# Substitutions in a minibinder against a clostridial DUF3189 protein

The starting design was a helical minibinder of 68 residues, set against a DUF3189 family protein from Clostridia.

Target sequence, possibly one domain of the protein: MKIIFYSYSGVHSAVVAGAAYLGLWSAQEAASLQFSGIPFFGCQESKSELRYLGNDKQGNQVYTLGVKGEMELVPRAIQDFLQLMEIPAQDLIMINTNLFINRMSRWGERLARYGLIKTGNFLARQGLKKDFPLLFKEVKKMLKRQGVLT

Starting binder: MTEEEVLRIVTDHLLGYGLERAAEVLLETGERYGPKFDEAAIRFAERALDRGYDSDELREALAAARRR

A model of the two together, with the target as the first chain:
């Protein structure tokens, strides 16, 4: 099974959610705003927008994805390609982390993408400090609904 | 072709250029990867046109793929 956390950038709220799910980031690091230990956090250069974070305890592969402005079309296309290539329909979970972040986080993602990397990453970090409890709570709810978490 | 290869190929095309061009390339690539890939590429191209991602090249590639 594959789990893809996606957002505008793929490297702010998506990697925070993925790292928290995988246990790659302690609650103390989150509380002290130490996002720098999270793989790919704030990374603006990549050959691919799809980034592998690791496997969970059940062996599910966890990725992040930056979809830019196509929050519906691109995720749907990915699902269709995997489903039609005989990957079972229940083997892909896509979670939009932009649904659970505030405007500061969203502005940070966009500014970093448009080249204001330090300013953008700072705003995203500050927004995520406030957003993280809701983000993680809602991510867990969605994963329970999909049968990943009990 | 593995699930990870499909995921990588598809995401690289979808996010590597504009969606009109991505749809065209995926339609042209579908001939190489078989009829199920081709069906998914047709579905994506149809959705892209509905969202306003339109070009003569995309429409020609879609017509050719539908004839296959």
């Amino acid at each position: 099974m594959k789990i893809i956390f996606y957002s505008y950038s793929g490297v702010h709220s998506a990697v925070v959610a993925g790292a928290a799910y995988l246990g790659l980031w302690s609650a103390q690091e989150a509380a002290s705003l130490q996002f720098s230990g999270i793989p790919f956090f704030g990374c603006q250069e990549s050959k691919s927008e799809l980034r592998y974070l690791g496997n969970d305890k059940q062996g599910n592969q966890v990725y992040t994805l930056g979809v830019k402005g196509e929050m519906e079309l691109v995720p749907r296309a990915i699902q269709d390609f995997l489903q039609l290539m005989e990957i079972p329909a229940q083997d892909l979970i896509m979670i939009n982390t932009n649904l659970f972040i505030n405007r500061m986080s969203r502005w940070g993602e966009r500014l970093a993408r448009y080249g204001l990397i330090k300013t953008g990453n700072f705003l995203a970090r500050q927004g995520l400090k406030k957003d993280f409890p809701l983000l993680f709570k809602e991510v867990k709810k969605m994963l329970k609904r999909q049968g990943v978490l009990t | 072709m593995t699930e990870e290869e499909v995921l990588r190929i598809v995401t690289d095309h979808l996010l590597g250029y504009g969606l009109e061009r991505a749809a065209e390339v995926l339609l042209e690539t579908g001939e190489r990867y078989g009829p199920k890939f081709d069906e998914a590429a047709i579905r994506f191209a149809e959705r892209a046109l509905d969202r306003g991602y339109d070009s003569d090249e995309l429409r020609e590639a879609l017509a050719a793929a539908r004839r296959r």

The binder presented mainly its first and third helices. On helix 1, L7 and T11 packed against target strand residues including L50, while R8 and D12 hydrogen-bonded to target S48. Helix 3 lay along the target helix bearing A77, D80, F81 and L84. Binder V10, L26, F37, A40 and A41 gathered around target F81.

All structures and binding changes described here were computed by a prediction model, not measured. Each variant was compared with the baseline, the best design up to that point.

## 1. A40→I

With A40→I in helix 3, the binder was predicted to underperform the baseline by a wide margin. The alanine had packed against target F81 and L84, whereas the variant could not be placed on the target with confidence. Isoleucine is larger and branches close to the backbone, so it probably needed more room than this site offered.

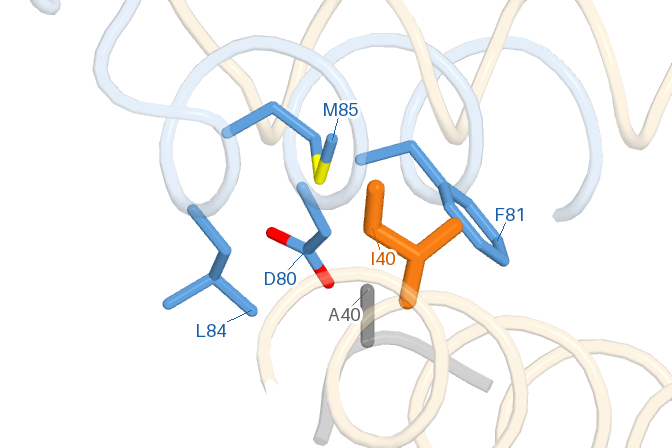
A40→I laid onto the earlier pose near target D80, F81, L84 and M85, with the old side chain gray, the new one orange and target residues blue. Here and below, any dashes link polar atoms that lie close in one sampled model; only those that persist from model to model count as bonds in the text.

## 2. E39→K and A40→M

The modelled interface with E39→K and A40→M, both in helix 3, was much worse than the baseline's. Both original residues had touched target L84, and A40 also met F81. No reliable binding arrangement emerged for the variant. Crowding at position 40 would agree with the previous result, but the charge reversal at 39 may also have contributed.

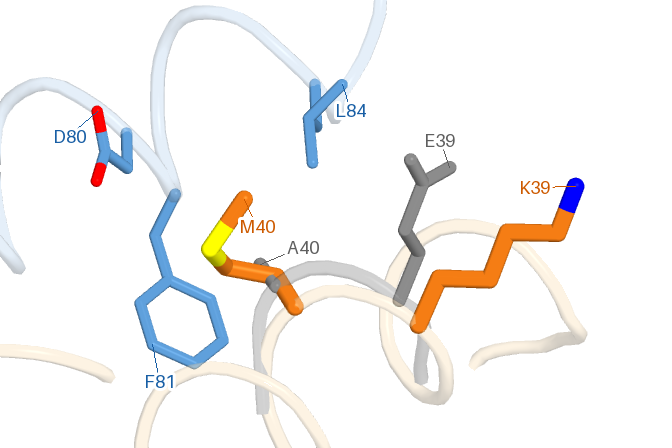
A40→M and E39→K with target D80, F81 and L84.

## 3. L14→W

The L14→W variant, altered in helix 1, was predicted to bind less avidly than the baseline. Leucine had reached target V74 and A77, but tryptophan kept only V74. Along the same helix, binder R8 lost its hydrogen bond to target S48, and L7 left target L50. The rigid indole ring probably fitted poorly and unsettled the helix's seating.

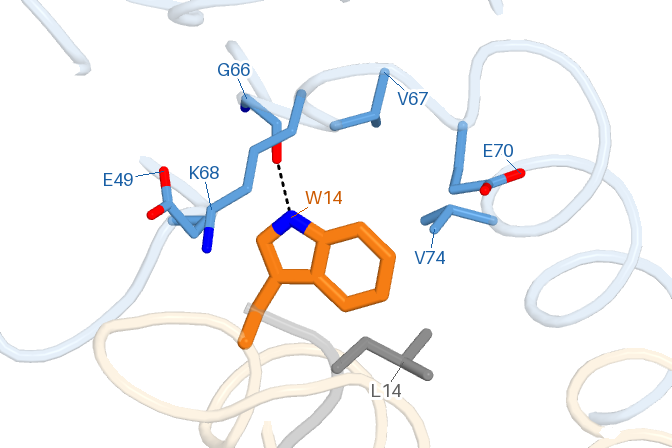
L14→W, with the old binder laid onto the new pose, near target E49, V67, K68, E70 and V74.

## 4. D12→E and R43→W

With D12→E in helix 1 and R43→W in helix 3, predicted affinity fell steeply. D12 had hydrogen-bonded to target S48, and R43 had formed a salt bridge with target D80. The variant's placement was too uncertain to assign new contacts. Glutamate lengthens the acidic side chain and tryptophan removes a positive charge, so either could have disrupted a polar pairing.

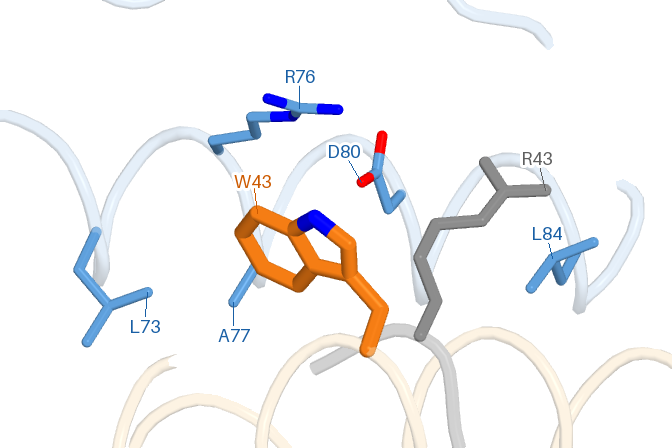
R43→W with target L73, R76, A77, D80 and L84.

## 5. L7→M and A40→L

The prediction for L7→M in helix 1 with A40→L in helix 3 was poorer binding. Methionine retained target K2, L50 and Y63, gave up I4, and reached I78 and L82. Leucine at 40 added target M85 to F81 and L84. However, the binder shifted, and its V6, T11 and L15 each lost a hydrophobic partner. The new contacts apparently did not repay that disturbance, which could not be assigned to either substitution alone.

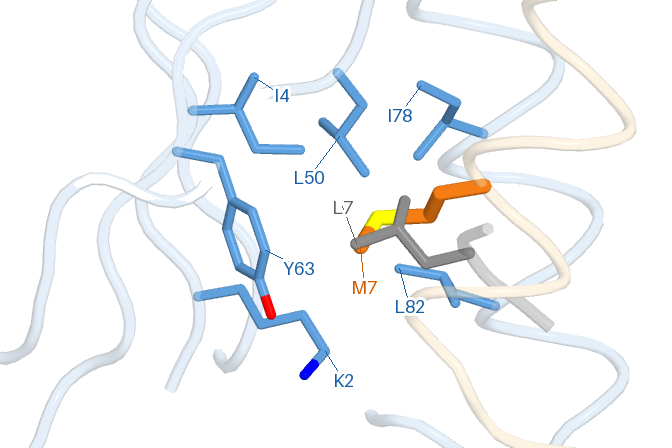
L7→M with target K2, I4, L50, Y63, I78 and L82.

## 6. L15→T

L15→T, in helix 1, left the binder's predicted hold tighter than the baseline's. Leucine had packed against target E49, L65, V67 and V74, with a backbone hydrogen bond to K68. Threonine kept only E49, while binder L19 gained target V74 and binder E3 gained target Q90. A smaller, polar residue may have let the helix settle beside the target's loops, although the contacts alone did not explain the gain. This variant became the baseline.

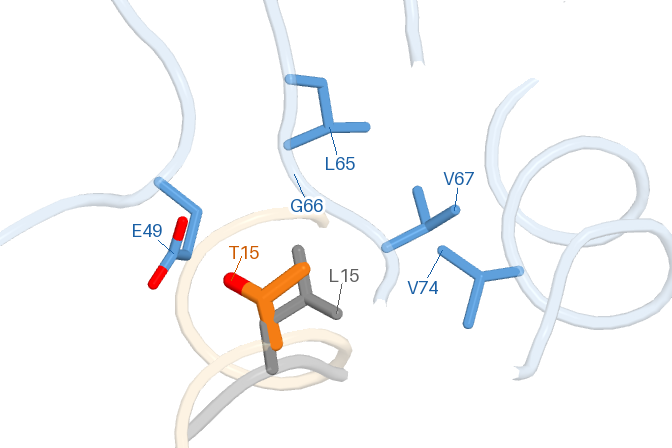
L15→T with target E49, L65, G66, V67 and V74.

## 7. L26→Q

With L26→Q in helix 2, the binder was predicted to underperform the new baseline. Glutamine still touched target F81, as leucine had, but its polar amide was probably a poorer neighbour for the aromatic ring. Binder R8 also lost its hydrogen bonds to target S48 and the L50 backbone, suggesting that the disturbance spread to helix 1.

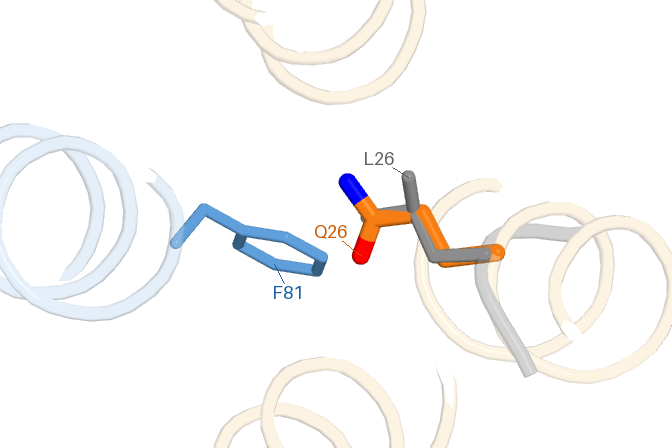
L26→Q with target F81.

## 8. A48→V and D56→P

The computed interface with A48→V in helix 3 and D56→P in helix 4 was worse than the baseline's. A48 had only grazed target L73, and neither valine nor either residue at 56 contacted the target consistently. Elsewhere, binder Y53 lost its packing on target E70, and L19 left target V74. Proline constrains the backbone and might have altered the fold, but its effect was not isolated.

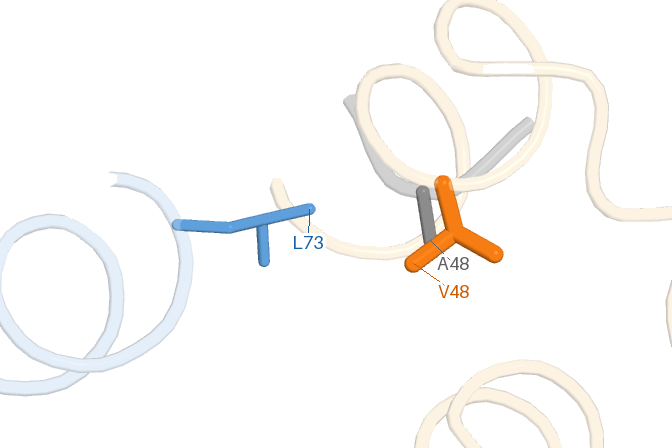
A48→V with target L73.

## 9. L26→Q and E57→D

The variant combining L26→Q in helix 2 with E57→D in helix 4 was expected to bind far less avidly. Glutamine again stayed against target F81, and position 57 had no lasting target contact before or after. Binder L7 lost target L82, and T11 lost target L50. The drop exceeded that for L26→Q alone, perhaps because aspartate supports a helix less well than glutamate.

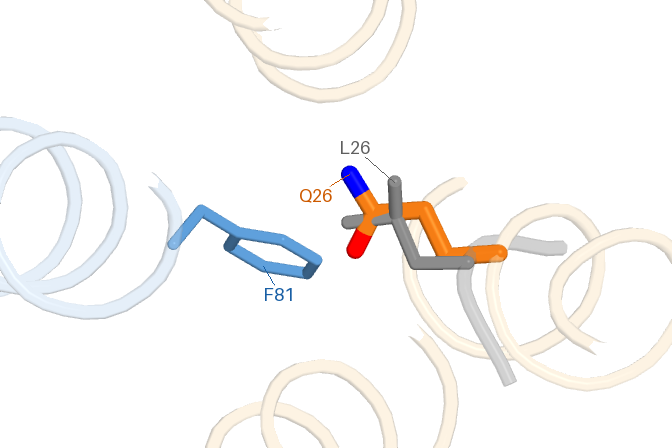
L26→Q with target F81.

## 10. M1→F and R47→N

When the binder carried M1→F at its N-terminus and R47→N in helix 3, its modelled affinity fell sharply. Phenylalanine lost the methionine's contact with target M85. Arginine had packed on target L73 and R76 and, despite the like charge of R76, had formed a salt bridge with D80. The short, neutral asparagine merely brushed L73. Either loss could have mattered, and a salt bridge from binder R43 to target D80 did not compensate.

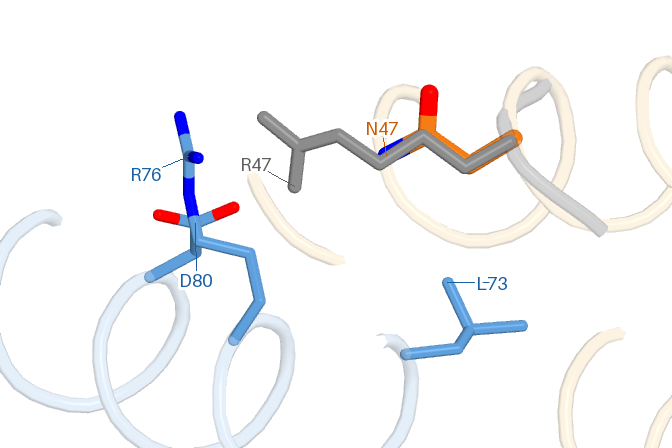
R47→N with target L73, R76 and D80.

## 11. E28→R

For E28→R in helix 2, the forecast was much poorer binding. Glutamate had made no persistent target contact. Arginine packed on target L50 and hydrogen-bonded to its backbone and to S48, but with the binder docked differently. These had been binder R8's partners in the starting design, so the new arginine may have encouraged a competing, less favorable arrangement.

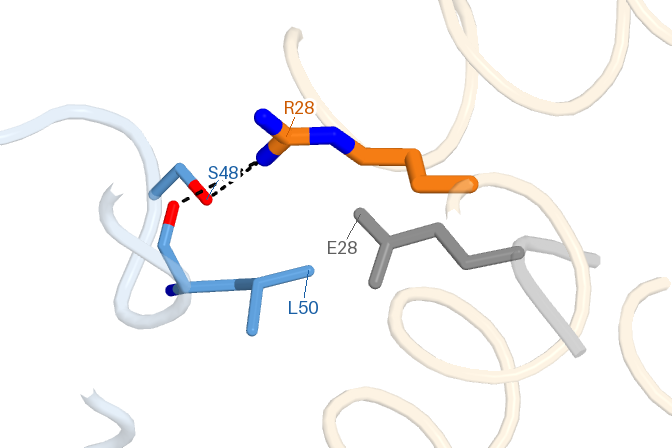
E28→R, with the old binder laid onto the new pose, near target S48 and L50.

## 12. E39→L and F44→V

E39→L and F44→V, both in helix 3, left the predicted hold much looser. Leucine scarcely reached target L84, against which glutamate had packed. At position 44, valine kept target A77 but exchanged L73 for F81. Losing the broad aromatic ring plausibly reduced coverage of the target helix, although the two substitutions were not separated.

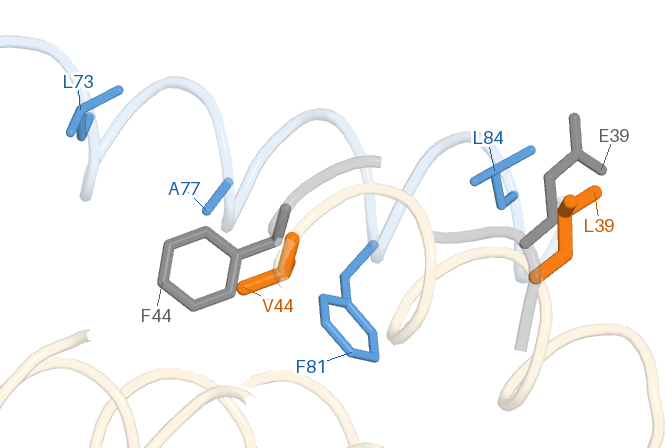
F44→V and E39→L with target L73, A77, F81 and L84.

## 13. L49→I

With L49→I in helix 3, the binder was predicted to perform like the baseline. Neither side chain engaged the target steadily. Exchanging similar hydrophobic residues away from the interface appeared to be tolerated, and the baseline kept its leucine.

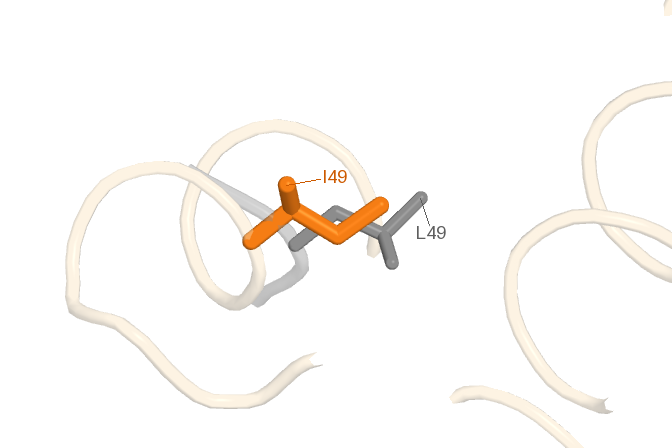
L49→I, with no target residue close enough to be drawn.

## 14. R47→I

The modelled interface with R47→I in helix 3 was worse than the baseline's. Isoleucine lost the packing on target L73 and R76 and the salt bridge to D80, which it only grazed. Binder R51 also came near the like-charged target R76. This single substitution suggested that arginine's length or charge was useful here, consistent with the asparagine variant.

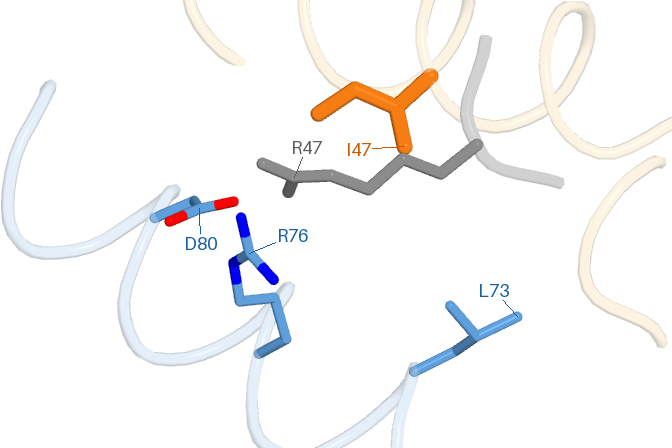
R47→I with target L73, R76 and D80.

## 15. E3→T

The E3→T variant, altered early in helix 1, was expected to bind about as well as the baseline. Threonine still packed on target K2 and I87, but lost Q90 and the salt bridge to K2. That charge pair apparently added little, as is common at an interface's edge. The substitution was not carried forward.

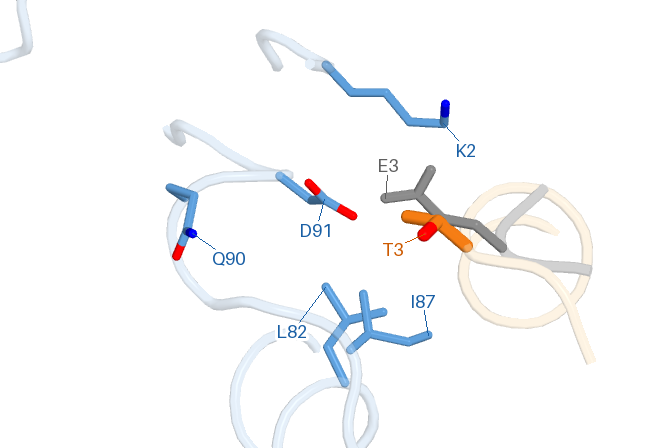
E3→T with target K2, L82, I87, Q90 and D91.

## 16. D38→E and A48→V

With D38→E and A48→V, both in helix 3, predicted affinity rose. Neither new side chain made steady target contact, and the alanine's faint touch on target L73 disappeared. However, binder K36 gained a hydrogen bond to the backbone of target M85, and A40 gained packing on that residue, while L7 and V10 each lost a contact.

The effect was probably indirect, perhaps a reseating of helix 3. A48→V had also appeared in a weaker variant with D56→P, and neither substitution was tried alone. Both entered the baseline, joining L15→T.

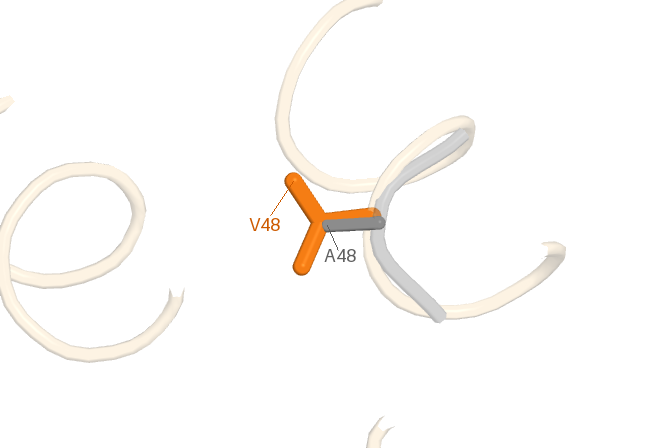
A48→V, with the old binder laid onto the new pose and no target residue close enough to be drawn.

## 17. L14→V

The prediction for L14→V in helix 1 was much poorer binding. In this baseline, leucine packed on target A77 and I78, whereas valine touched only V74. Binder K36 lost its hydrogen bond to target M85, and F44 and R47 left target L84. Since both a larger and a smaller residue had lost A77 and fared worse, this site appeared to suit leucine's size and shape.

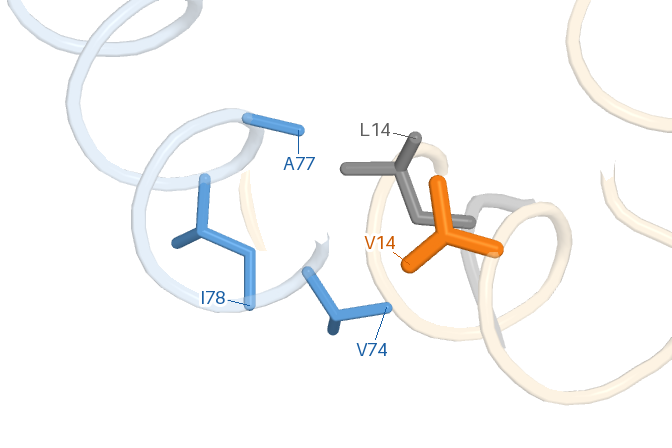
L14→V with target V74, A77 and I78.

## 18. V10→T and K36→P

V10→T in helix 1 and K36→P in helix 3 left the computed hold far looser. V10 had packed on target F81, and K36 had engaged the M85 backbone and formed a salt bridge with target E86. The variant had no dependable docked position. A hydroxyl beside the aromatic ring, or a proline that removed the charge and constrained the helix, could each have been responsible.

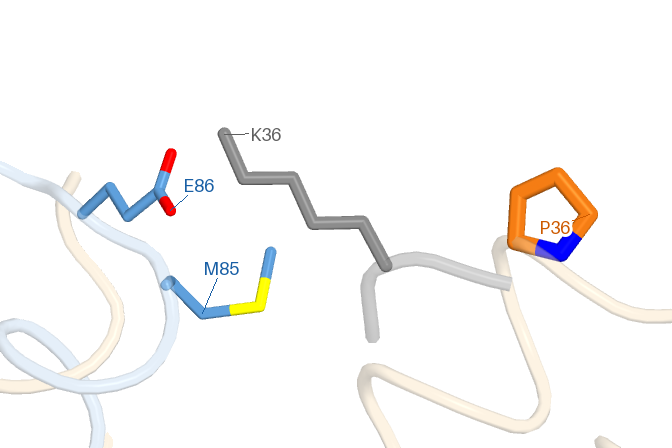
K36→P laid onto the earlier pose near target M85 and E86.

## The final design

The best design was variant 16, carrying L15→T, D38→E and A48→V. It was predicted to bind far better than the start, with a confidently modelled interface.

Final binder: MTEEEVLRIVTDHLTGYGLERAAEVLLETGERYGPKFEEAAIRFAERVLDRGYDSDELREALAAARRR

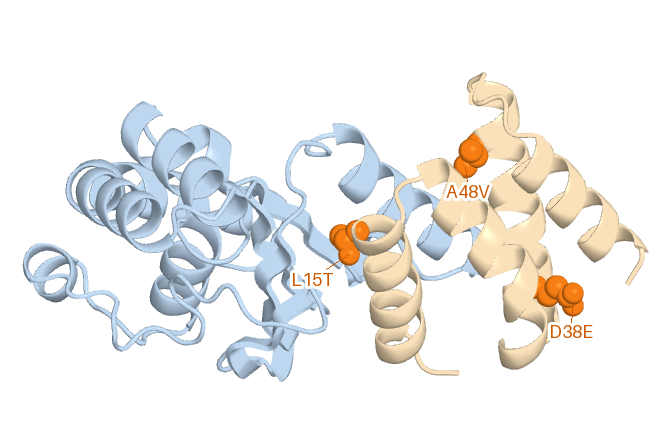
The final complex, with the target pale blue, the binder pale orange and side chains that differ from the start as orange spheres.

## What the target wants

The predictions favored a closely fitted hydrophobic surface around target F81, supplied by binder V10, L26, F37, A40, A41 and F44. Binder V6, L7 and T11 extended it toward target I4, L50, I78 and L82. Single substitutions supported leucine at binder positions 14 and 26, alanine at 40, and threonine over leucine at 15. Evidence for the aromatic ring at 44 came only from a paired change.

Polar contacts bordered this surface. Binder R8 and D12 hydrogen-bonded to target S48, and K36 engaged target M85 and E86. Arginine was preferred at binder position 47, although in the final model it packed on target L84 while binder R51 paired with target D80. Binder positions 3 and 49 tolerated the changes tried, and E38 with V48 helped as a pair.

The predictions argued against bulk at binder position 40, resizing L14, a polar amide at 26 and arginine at 28. Both proline-containing variants also fared worse, though each had a second change. Above all, they favored side chains that preserved the seating of helices 1 and 3 over those that simply made more contacts.